The target is a winged helix-turn-helix domain-containing protein. Its site comprises an extended stretch near the N-terminus, with adjoining loops, and one face of a neighbouring helix. The starting design, an 87-residue minibinder, laid its first strand along that stretch, while its other strands met the target helix and its second helix covered the stretch from the side.

Target sequence: MNGYYVLPILHEDRLIGRIDPKMDRKTGVLHINNIYHEKDASMTHRTGKQIASAIEDLGMFLGAKKIETPRTVPEGWRKALKEL

Starting binder sequence: GIAVAGAEIEEEDGELTLKLLVVSKNGEKAYFTLKVKKSISEEEVKKKFDNLLSEIEEWMEEKGFSEKAKEIIIEFFNEVKEEFLKQ

This is the structural model for those sequences.
């Protein structure tokens, strides 16, 4: 049985969001079911790029061949996350 | 920078494998692994897990994680510990 947990994302020592990943070992696809943001999280493109980089690191940790992001993501991070 | 913590629990052939990841805001990465047989006592699993958490906390201190960041990440790993003990 394999389990994945909603992962904390921290920026400048503050929780800014969480990622809900699900790894499909059969296809090698890492599905990001949800990306949550805190009310006061930075909604800049730069922060979005850093979050995308963290998701890529998670993918490498899990051995993913492909990463799929959810249809709905925090608006300020949307452009960077689509570039994954 | 952004720090991230991650965890994975795998079960194969009567063994449980826990893998933990911590990524610092500077991109430094640490990987921690614990493998145990499912026949192991709950008390021994708690001890091994707590030893692992101590190693992770020392690494985070060395890498300059703030006390607030360490609290958030350790709380996450304690949630993982509770799930691991249910296996």

All structures and outcomes here were computed predictions, and none was measured in a laboratory. Each mutant was made from the best design so far, the incumbent, and compared with it. Changes always refer to the binder.

## Mutant 1: G6A

With G6A, the complex was predicted to form more readily. Glycine at this position in the first strand had only grazed target Leu7 and Phe61, whereas alanine packed against both. Binder Glu11 also gained a hydrogen bond to target Asn2 involving the backbone. The added methyl group probably filled a small hydrophobic gap, and alanine may also have steadied the strand. This mutant became the incumbent.

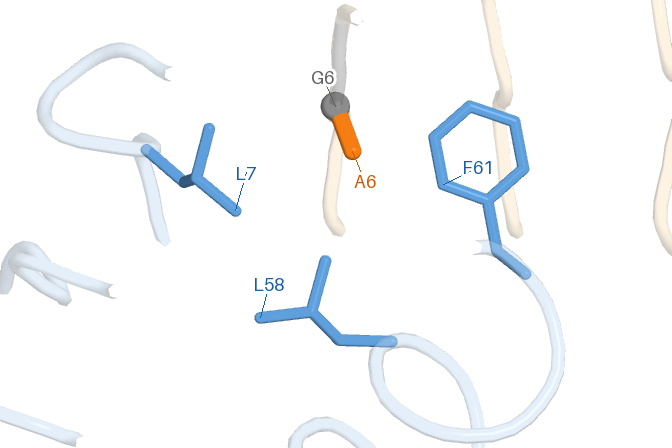
G6A beside target Leu7, Leu58 and Phe61, with the old side chain in gray, the new one in orange and the target's residues in blue. These views use one predicted model apiece and draw its polar contacts as dashes; only those that persist from model to model count as bonds in the text.

## Mutant 2: I2L, E10L, I72Y

Introducing I2L, E10L and I72Y raised the predicted affinity. In the N-terminal loop, leucine kept the isoleucine's contacts with target Ile9, His11 and Gln50 and also reached Ile16 and Ile51. In the first strand, leucine replaced glutamate against target Asn2. In the second helix, tyrosine lay against target Leu15 as well as Leu10. Broader hydrophobic burial was a plausible explanation, although this comparison could not apportion the credit. All three changes were carried forward.

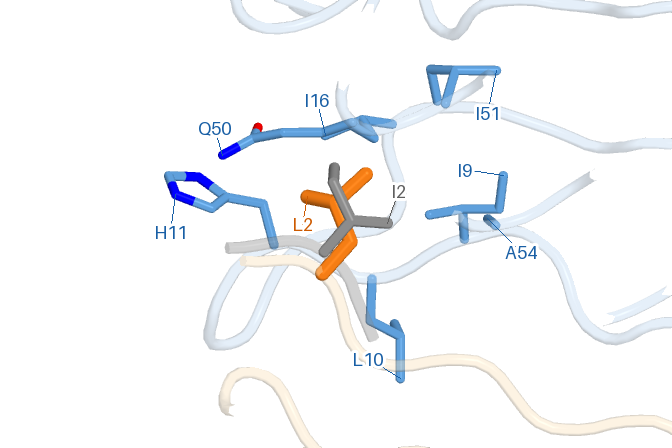
I2L among target Ile9, Leu10, His11, Ile16, Gln50, Ile51 and Ala54.

## Mutant 3: A6L, I73S

A6L with I73S left the incumbent with a large advantage in predicted binding. Leucine at position 6 reached beyond target Phe61 to Leu58 and Leu62, but its strand neighbours suffered: binder Glu8 left target Phe61, and binder Ile9 left target Tyr5. In the second helix, Ser73 lost the isoleucine's contact with target Leu10. Crowding beneath the strand, the loss of a hydrophobic helix residue, or both could have been responsible.

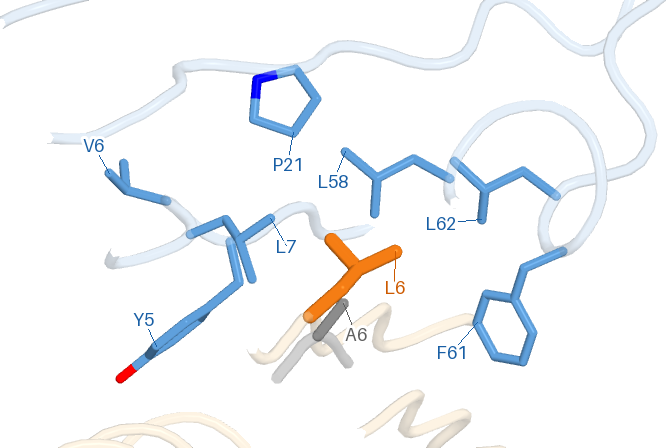
A6L with target Tyr5, Val6, Leu7, Pro21, Leu58, Phe61 and Leu62.

## Mutant 4: L21D

L21D brought a decline in predicted binding. This second-strand position touched target Phe61 both before and after, and binder Glu8 lost its packing against target Leu62. The likely problem was chemical, since a carboxylate is costly to strip of water and makes a poor partner for an aromatic ring. Leucine was retained.

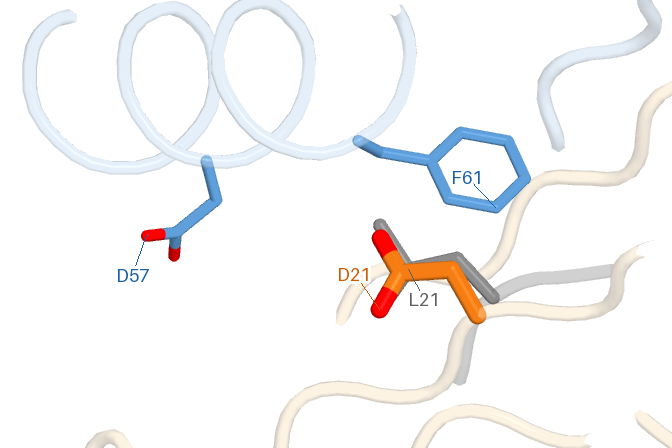
L21D near target Asp57 and Phe61.

## Mutant 5: I9H

After I9H, the complex was expected to form less readily. In the first strand, isoleucine had packed against target Tyr5 and made a backbone hydrogen bond with Gly3; histidine did neither and merely brushed Tyr4. The binder shifted, losing the backbone bond from its Ala5 to target Leu7 and the contact of its Ala6 with Phe61. A β-branched, hydrophobic side chain thus appeared to help hold this end of the strand in place.

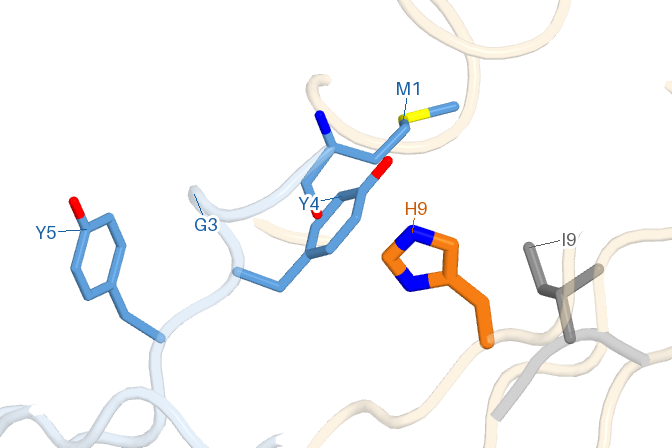
I9H alongside target Met1, Gly3, Tyr4 and Tyr5.

## Mutant 6: Y72I

Introducing Y72I, which restored the original helix residue, raised the computed affinity. Isoleucine kept the contact with target Leu10 and gave up the one with Leu15, so the contacts alone did not explain the gain; a compact aliphatic group may simply have fitted better. The result implied that the earlier triple mutant had owed its advantage to I2L, E10L or both. The reversion entered the incumbent.

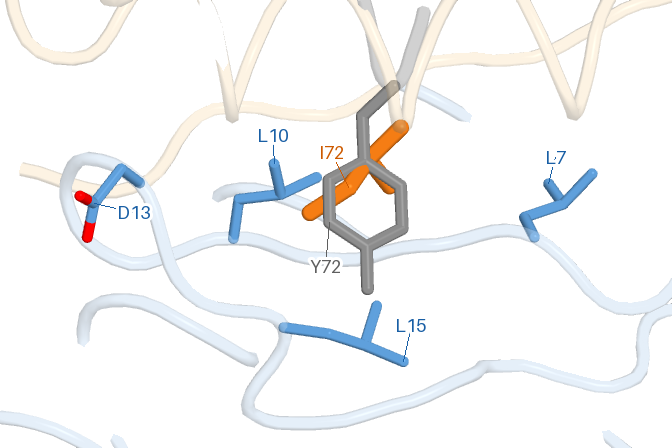
Y72I with target Leu7, Leu10, Asp13 and Leu15.

## Mutant 7: V4F, F76L

The pairing of V4F and F76L left the predicted advantage with the incumbent. In the first strand, Phe4 preserved the valine's contacts with target Ile9 and Ala54 and extended to the charged Asp57. In the second helix, Leu76 kept target Pro8 but lost Tyr5 and Leu7, which the aromatic ring had covered. Either excess bulk on the strand or thinner coverage from the helix might have caused the decline.

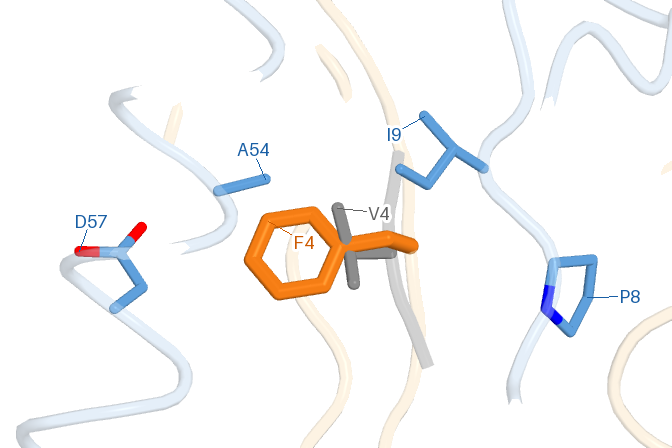
V4F next to target Pro8, Ile9, Ala54 and Asp57.

## Mutant 8: E8L, Y31E, A69R

Combining E8L, Y31E and A69R produced a steep decline in predicted binding. Leucine at position 8 forfeited the salt bridge to target Arg25 and the contact with Phe61, resting on Pro21 and Leu62. In the third strand, glutamate replaced an aromatic partner of Phe61 with a charge. Arg69, in the second helix, formed a salt bridge with target Asp13, but the binder shifted, its backbone pairing moved along the target, and its Leu2 lost target Ile9, Ile16 and Ile51. The new ion pair apparently could not offset this rearrangement.

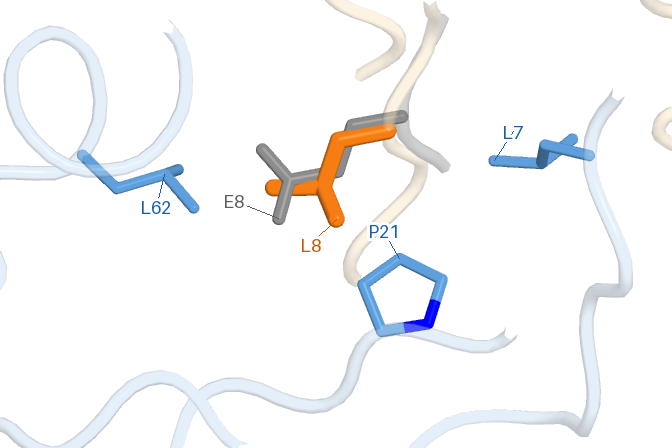
E8L with target Leu7, Pro21 and Leu62, the old binder laid onto the new pose.

## Mutant 9: A5G, Y31L, E83L

With A5G, Y31L and E83L, the modelled complex formed far less readily. Binder Ala5 had made a backbone hydrogen bond with target Pro8, whereas glycine scarcely touched Leu7 or Pro8. Leu31 still met target Phe61, and Leu83, in the second helix, still met Tyr5. Glycine's flexibility may have loosened the strand pairing, though the two leucines could have contributed without changing partners.

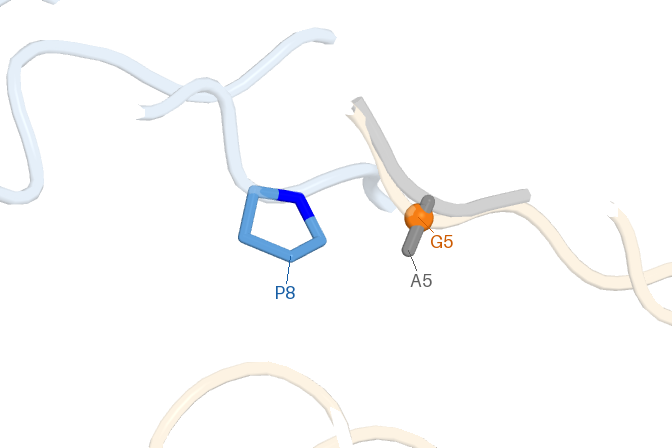
A5G beside target Pro8.

## Mutant 10: G1L

Introducing G1L sharply lowered the predicted affinity. The terminal glycine had hardly touched target His11 and Gln50. Leucine brought a backbone hydrogen bond to His11, but binder Leu2 lost target Ile16 and binder Lys68 lost target Asp13. A bulky first residue may have pulled its neighbour out of position, although these modest differences did not fully account for so large a drop.

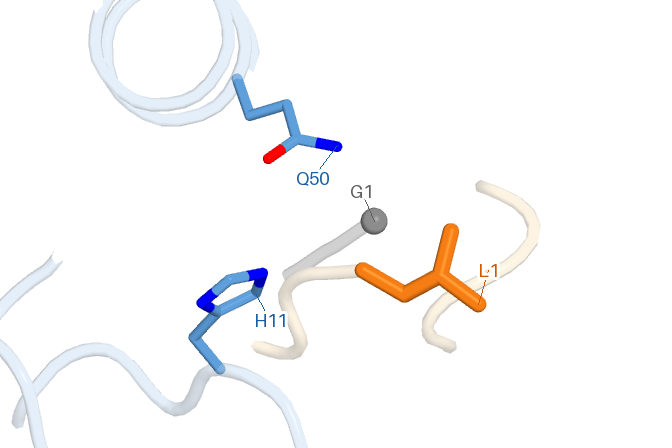
G1L near target His11 and Gln50.

## Mutant 11: E8T, K68R

Against E8T with K68R, the incumbent held the advantage in computed binding. Thr8 kept target Phe61 and Leu62, added Tyr4 and hydrogen-bonded to the backbone of Gly3, but could not form the salt bridge with Arg25. In the second helix, Arg68 lay against target Asp13 as lysine had. Both replacements of binder Glu8 had now accompanied a decline, suggesting that its charge mattered, although neither was tested alone.

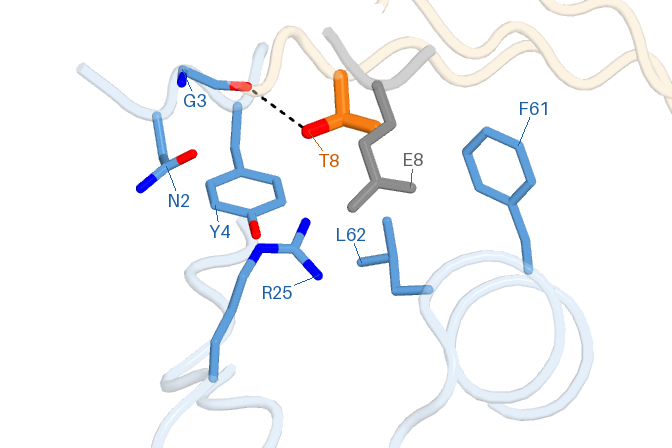
E8T among target Asn2, Gly3, Tyr4, Arg25, Phe61 and Leu62.

## Mutant 12: K19R

K19R gave an improvement in predicted binding. From the second strand, arginine packed against target Phe61 as lysine had and added a hydrogen bond to that residue's backbone. Binder Ile72 also came to touch target Arg14. The long, flat guanidinium group was probably well suited to reaching a carbonyl near the end of the target helix while the side chain stayed against the ring. The change was kept.

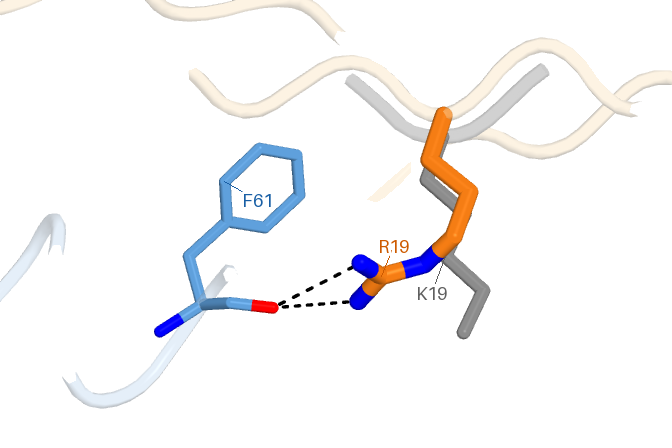
K19R against target Phe61.

## Mutant 13: L2D, E11N, F76L

With L2D, E11N and F76L, the complex was predicted to form much less readily. Asp2 hydrogen-bonded to target His11 and Gln50 but abandoned Ile9, Ile16 and Ile51. At the far end of the strand, Asn11 gained packing and a backbone bond with target Met1. Leu76 again lost target Tyr5 and Leu7, while touching Val6 and Pro8, and the backbone bond between binder Ala5 and target Pro8 disappeared. The new polar bonds seemed a poor exchange for hydrophobic burial and mid-strand pairing.

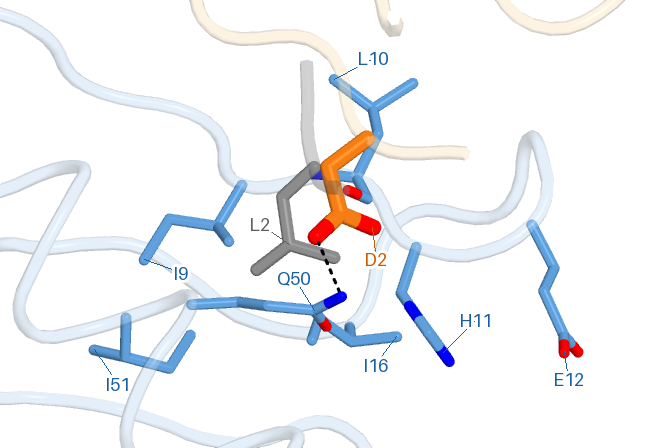
L2D with target Ile9, Leu10, His11, Glu12, Ile16, Gln50 and Ile51.

## Mutant 14: L2F

Introducing L2F greatly lowered the expected affinity. Phenylalanine kept most of the leucine's partners, including target Ile9, Ile16 and Ile51, but lost Leu10 and reached Thr47. So similar a set of contacts did little to explain the drop. The pocket probably selected for shape as well as hydrophobicity, accommodating a branched aliphatic chain better than a rigid ring.

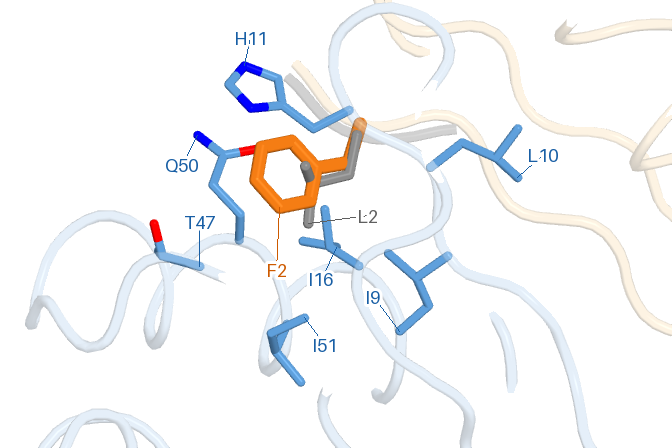
L2F among target Ile9, Leu10, His11, Ile16, Thr47, Gln50 and Ile51.

## Mutant 15: V4L, F76Y

V4L with F76Y gave the mutant the advantage in predicted binding. Leu4 met the same target residues as valine, Ile9 and Ala54. Tyr76 stayed on target Leu7 and Pro8 but released Tyr5. Elsewhere, binder Leu10 gained target Arg25 and binder Ala6 lost target Leu7. The contacts offered no clear explanation, though leucine may have filled its space more snugly while tyrosine preserved the aromatic cover. Both changes joined the incumbent.

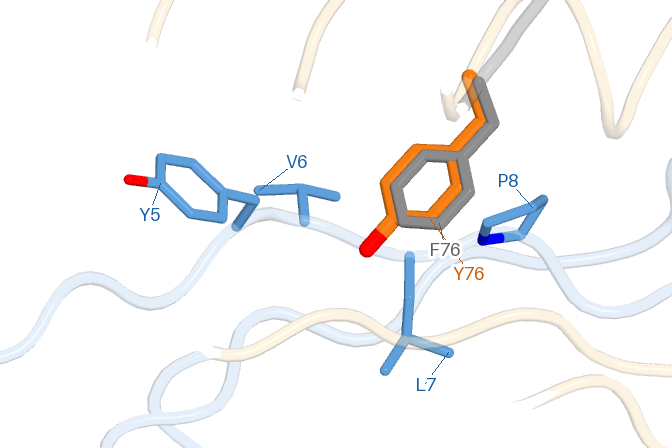
F76Y beside target Tyr5, Val6, Leu7 and Pro8.

## Mutant 16: G1S, V22I, K68N

Together, G1S, V22I and K68N led to a decline in modelled binding. Ser1, like glycine, only skimmed target Gln50, and position 22 in the second strand made no lasting contact either way. Asn68 exchanged the lysine's packing on target Asp13 for a hydrogen bond to its backbone. Binder Lys25, Ser66 and Ala69 also engaged Asp13, while binder Ala5 lost its bond to target Pro8 and binder Ile9 left target Tyr5. Contacts gained at this acidic loop may have come at the strand's expense.

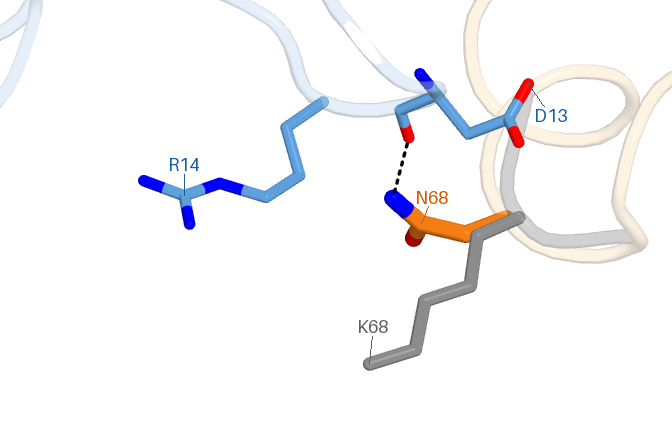
K68N near target Asp13 and Arg14.

## Mutant 17: L20F, Y31E

With L20F and Y31E, the complex was expected to form less readily. Position 20, in the second strand, remained marginal to target Phe61, while Glu31 took the tyrosine's place against that ring. Binder Leu2 lost target Leu10, binder Leu10 lost target Arg25, and the salt bridge between binder Lys25 and target Glu12 broke. As with L21D, a carboxylate beside Phe61 was a plausible cause, although it was not isolated here.

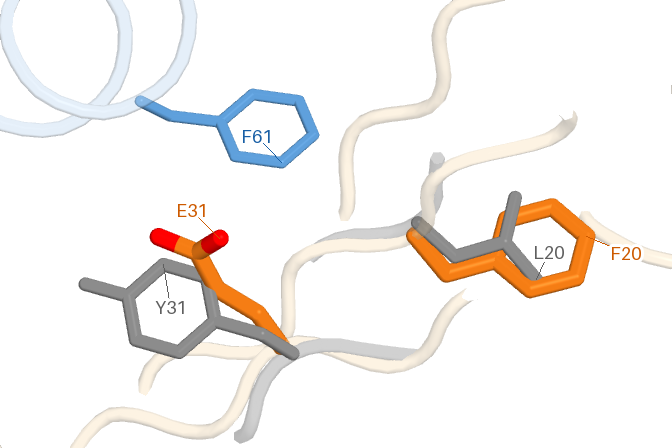
Y31E and L20F with target Phe61.

## Mutant 18: G1S, L16K, L20F

Introducing G1S, L16K and L20F left the predicted affinity about the same. Ser1 and Phe20 stayed at the fringes of target Gln50 and Phe61, respectively, and position 16 in the second strand had no stable target partner. Binder Ala5 lost its hold on target Pro8 while binder Ile72 gained a contact there, so losing that backbone bond was not always costly. Barring compensation, the tie pointed away from G1S and L20F as causes of the preceding two declines. The incumbent was retained.

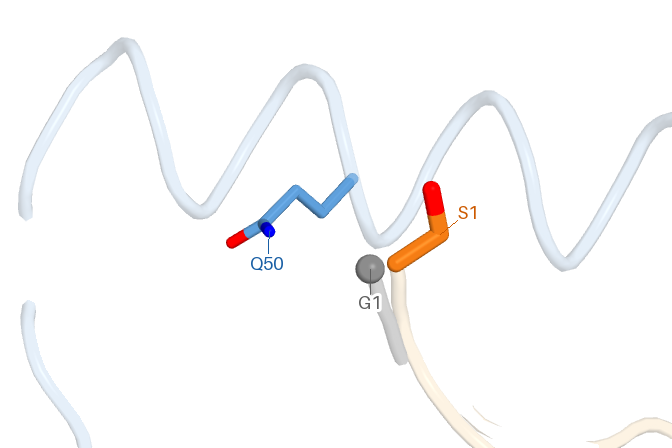
G1S near target Gln50.

## Mutant 19: L20F, Y31E, K68N

L20F, Y31E and K68N together left the predicted advantage with the incumbent. Phe20 remained peripheral, Glu31 again lay against target Phe61, and Asn68 again bonded to the backbone of target Asp13. Binder Ser66 and Ala69 closed on Asp13, but binder Lys25 lost its salt bridge to target Glu12 and binder Ile72 left target Arg14. The result was consistent with a preference for tyrosine at position 31, and the extra contacts with Asp13 brought no evident rescue.

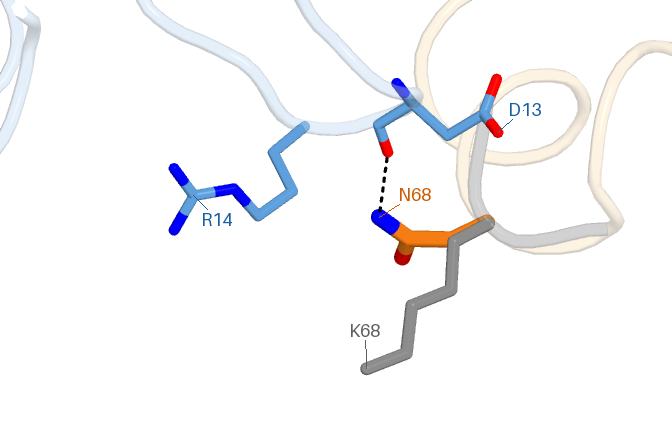
K68N with target Asp13 and Arg14.

## The resulting design

The best design overall was mutant 15, which differed from the start by I2L, V4L, G6A, E10L, K19R and F76Y. Its interface was modelled with confidence, and its predicted binding was far better than that of the starting design.

Final binder sequence: GLALAAAEILEEDGELTLRLLVVSKNGEKAYFTLKVKKSISEEEVKKKFDNLLSEIEEWMEEKGFSEKAKEIIIEYFNEVKEEFLKQ

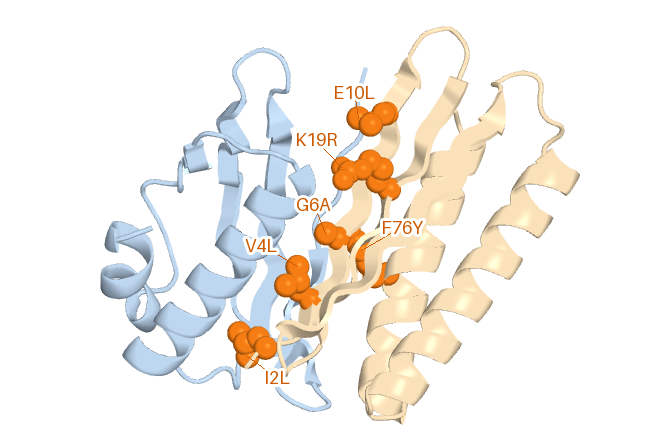
The whole final complex, with the target in pale blue, the binder in pale orange and the side chains that differ from the start as orange spheres.

The predictions favored a binder strand paired with the target backbone at Gly3, Pro8 and Leu10 and carrying closely fitted hydrophobic side chains. Leucine suited binder position 2, in the pocket lined by target Ile9, Ile16 and Ile51. Alanine suited position 6, against target Phe61, and isoleucine suited position 9, against target Tyr5. With less certainty, the models also favored leucine at position 4, over target Ala54, and glutamate at position 8, opposite target Arg25.

Around target Phe61, the preferred partners were binder Leu21, Arg19 with its bond to the backbone, and probably Tyr31. From the second helix, the predictions favored isoleucine at position 72 over target Leu10 and, tentatively, isoleucine at 73 and an aromatic residue at 76 over target Leu7 and Pro8. They disfavored carboxylates against Phe61, leucine at position 1, phenylalanine at position 2 and histidine at position 9. Added hydrogen bonds or salt bridges at the edges of the site did not improve predicted binding when the strand's hydrophobic packing was disturbed.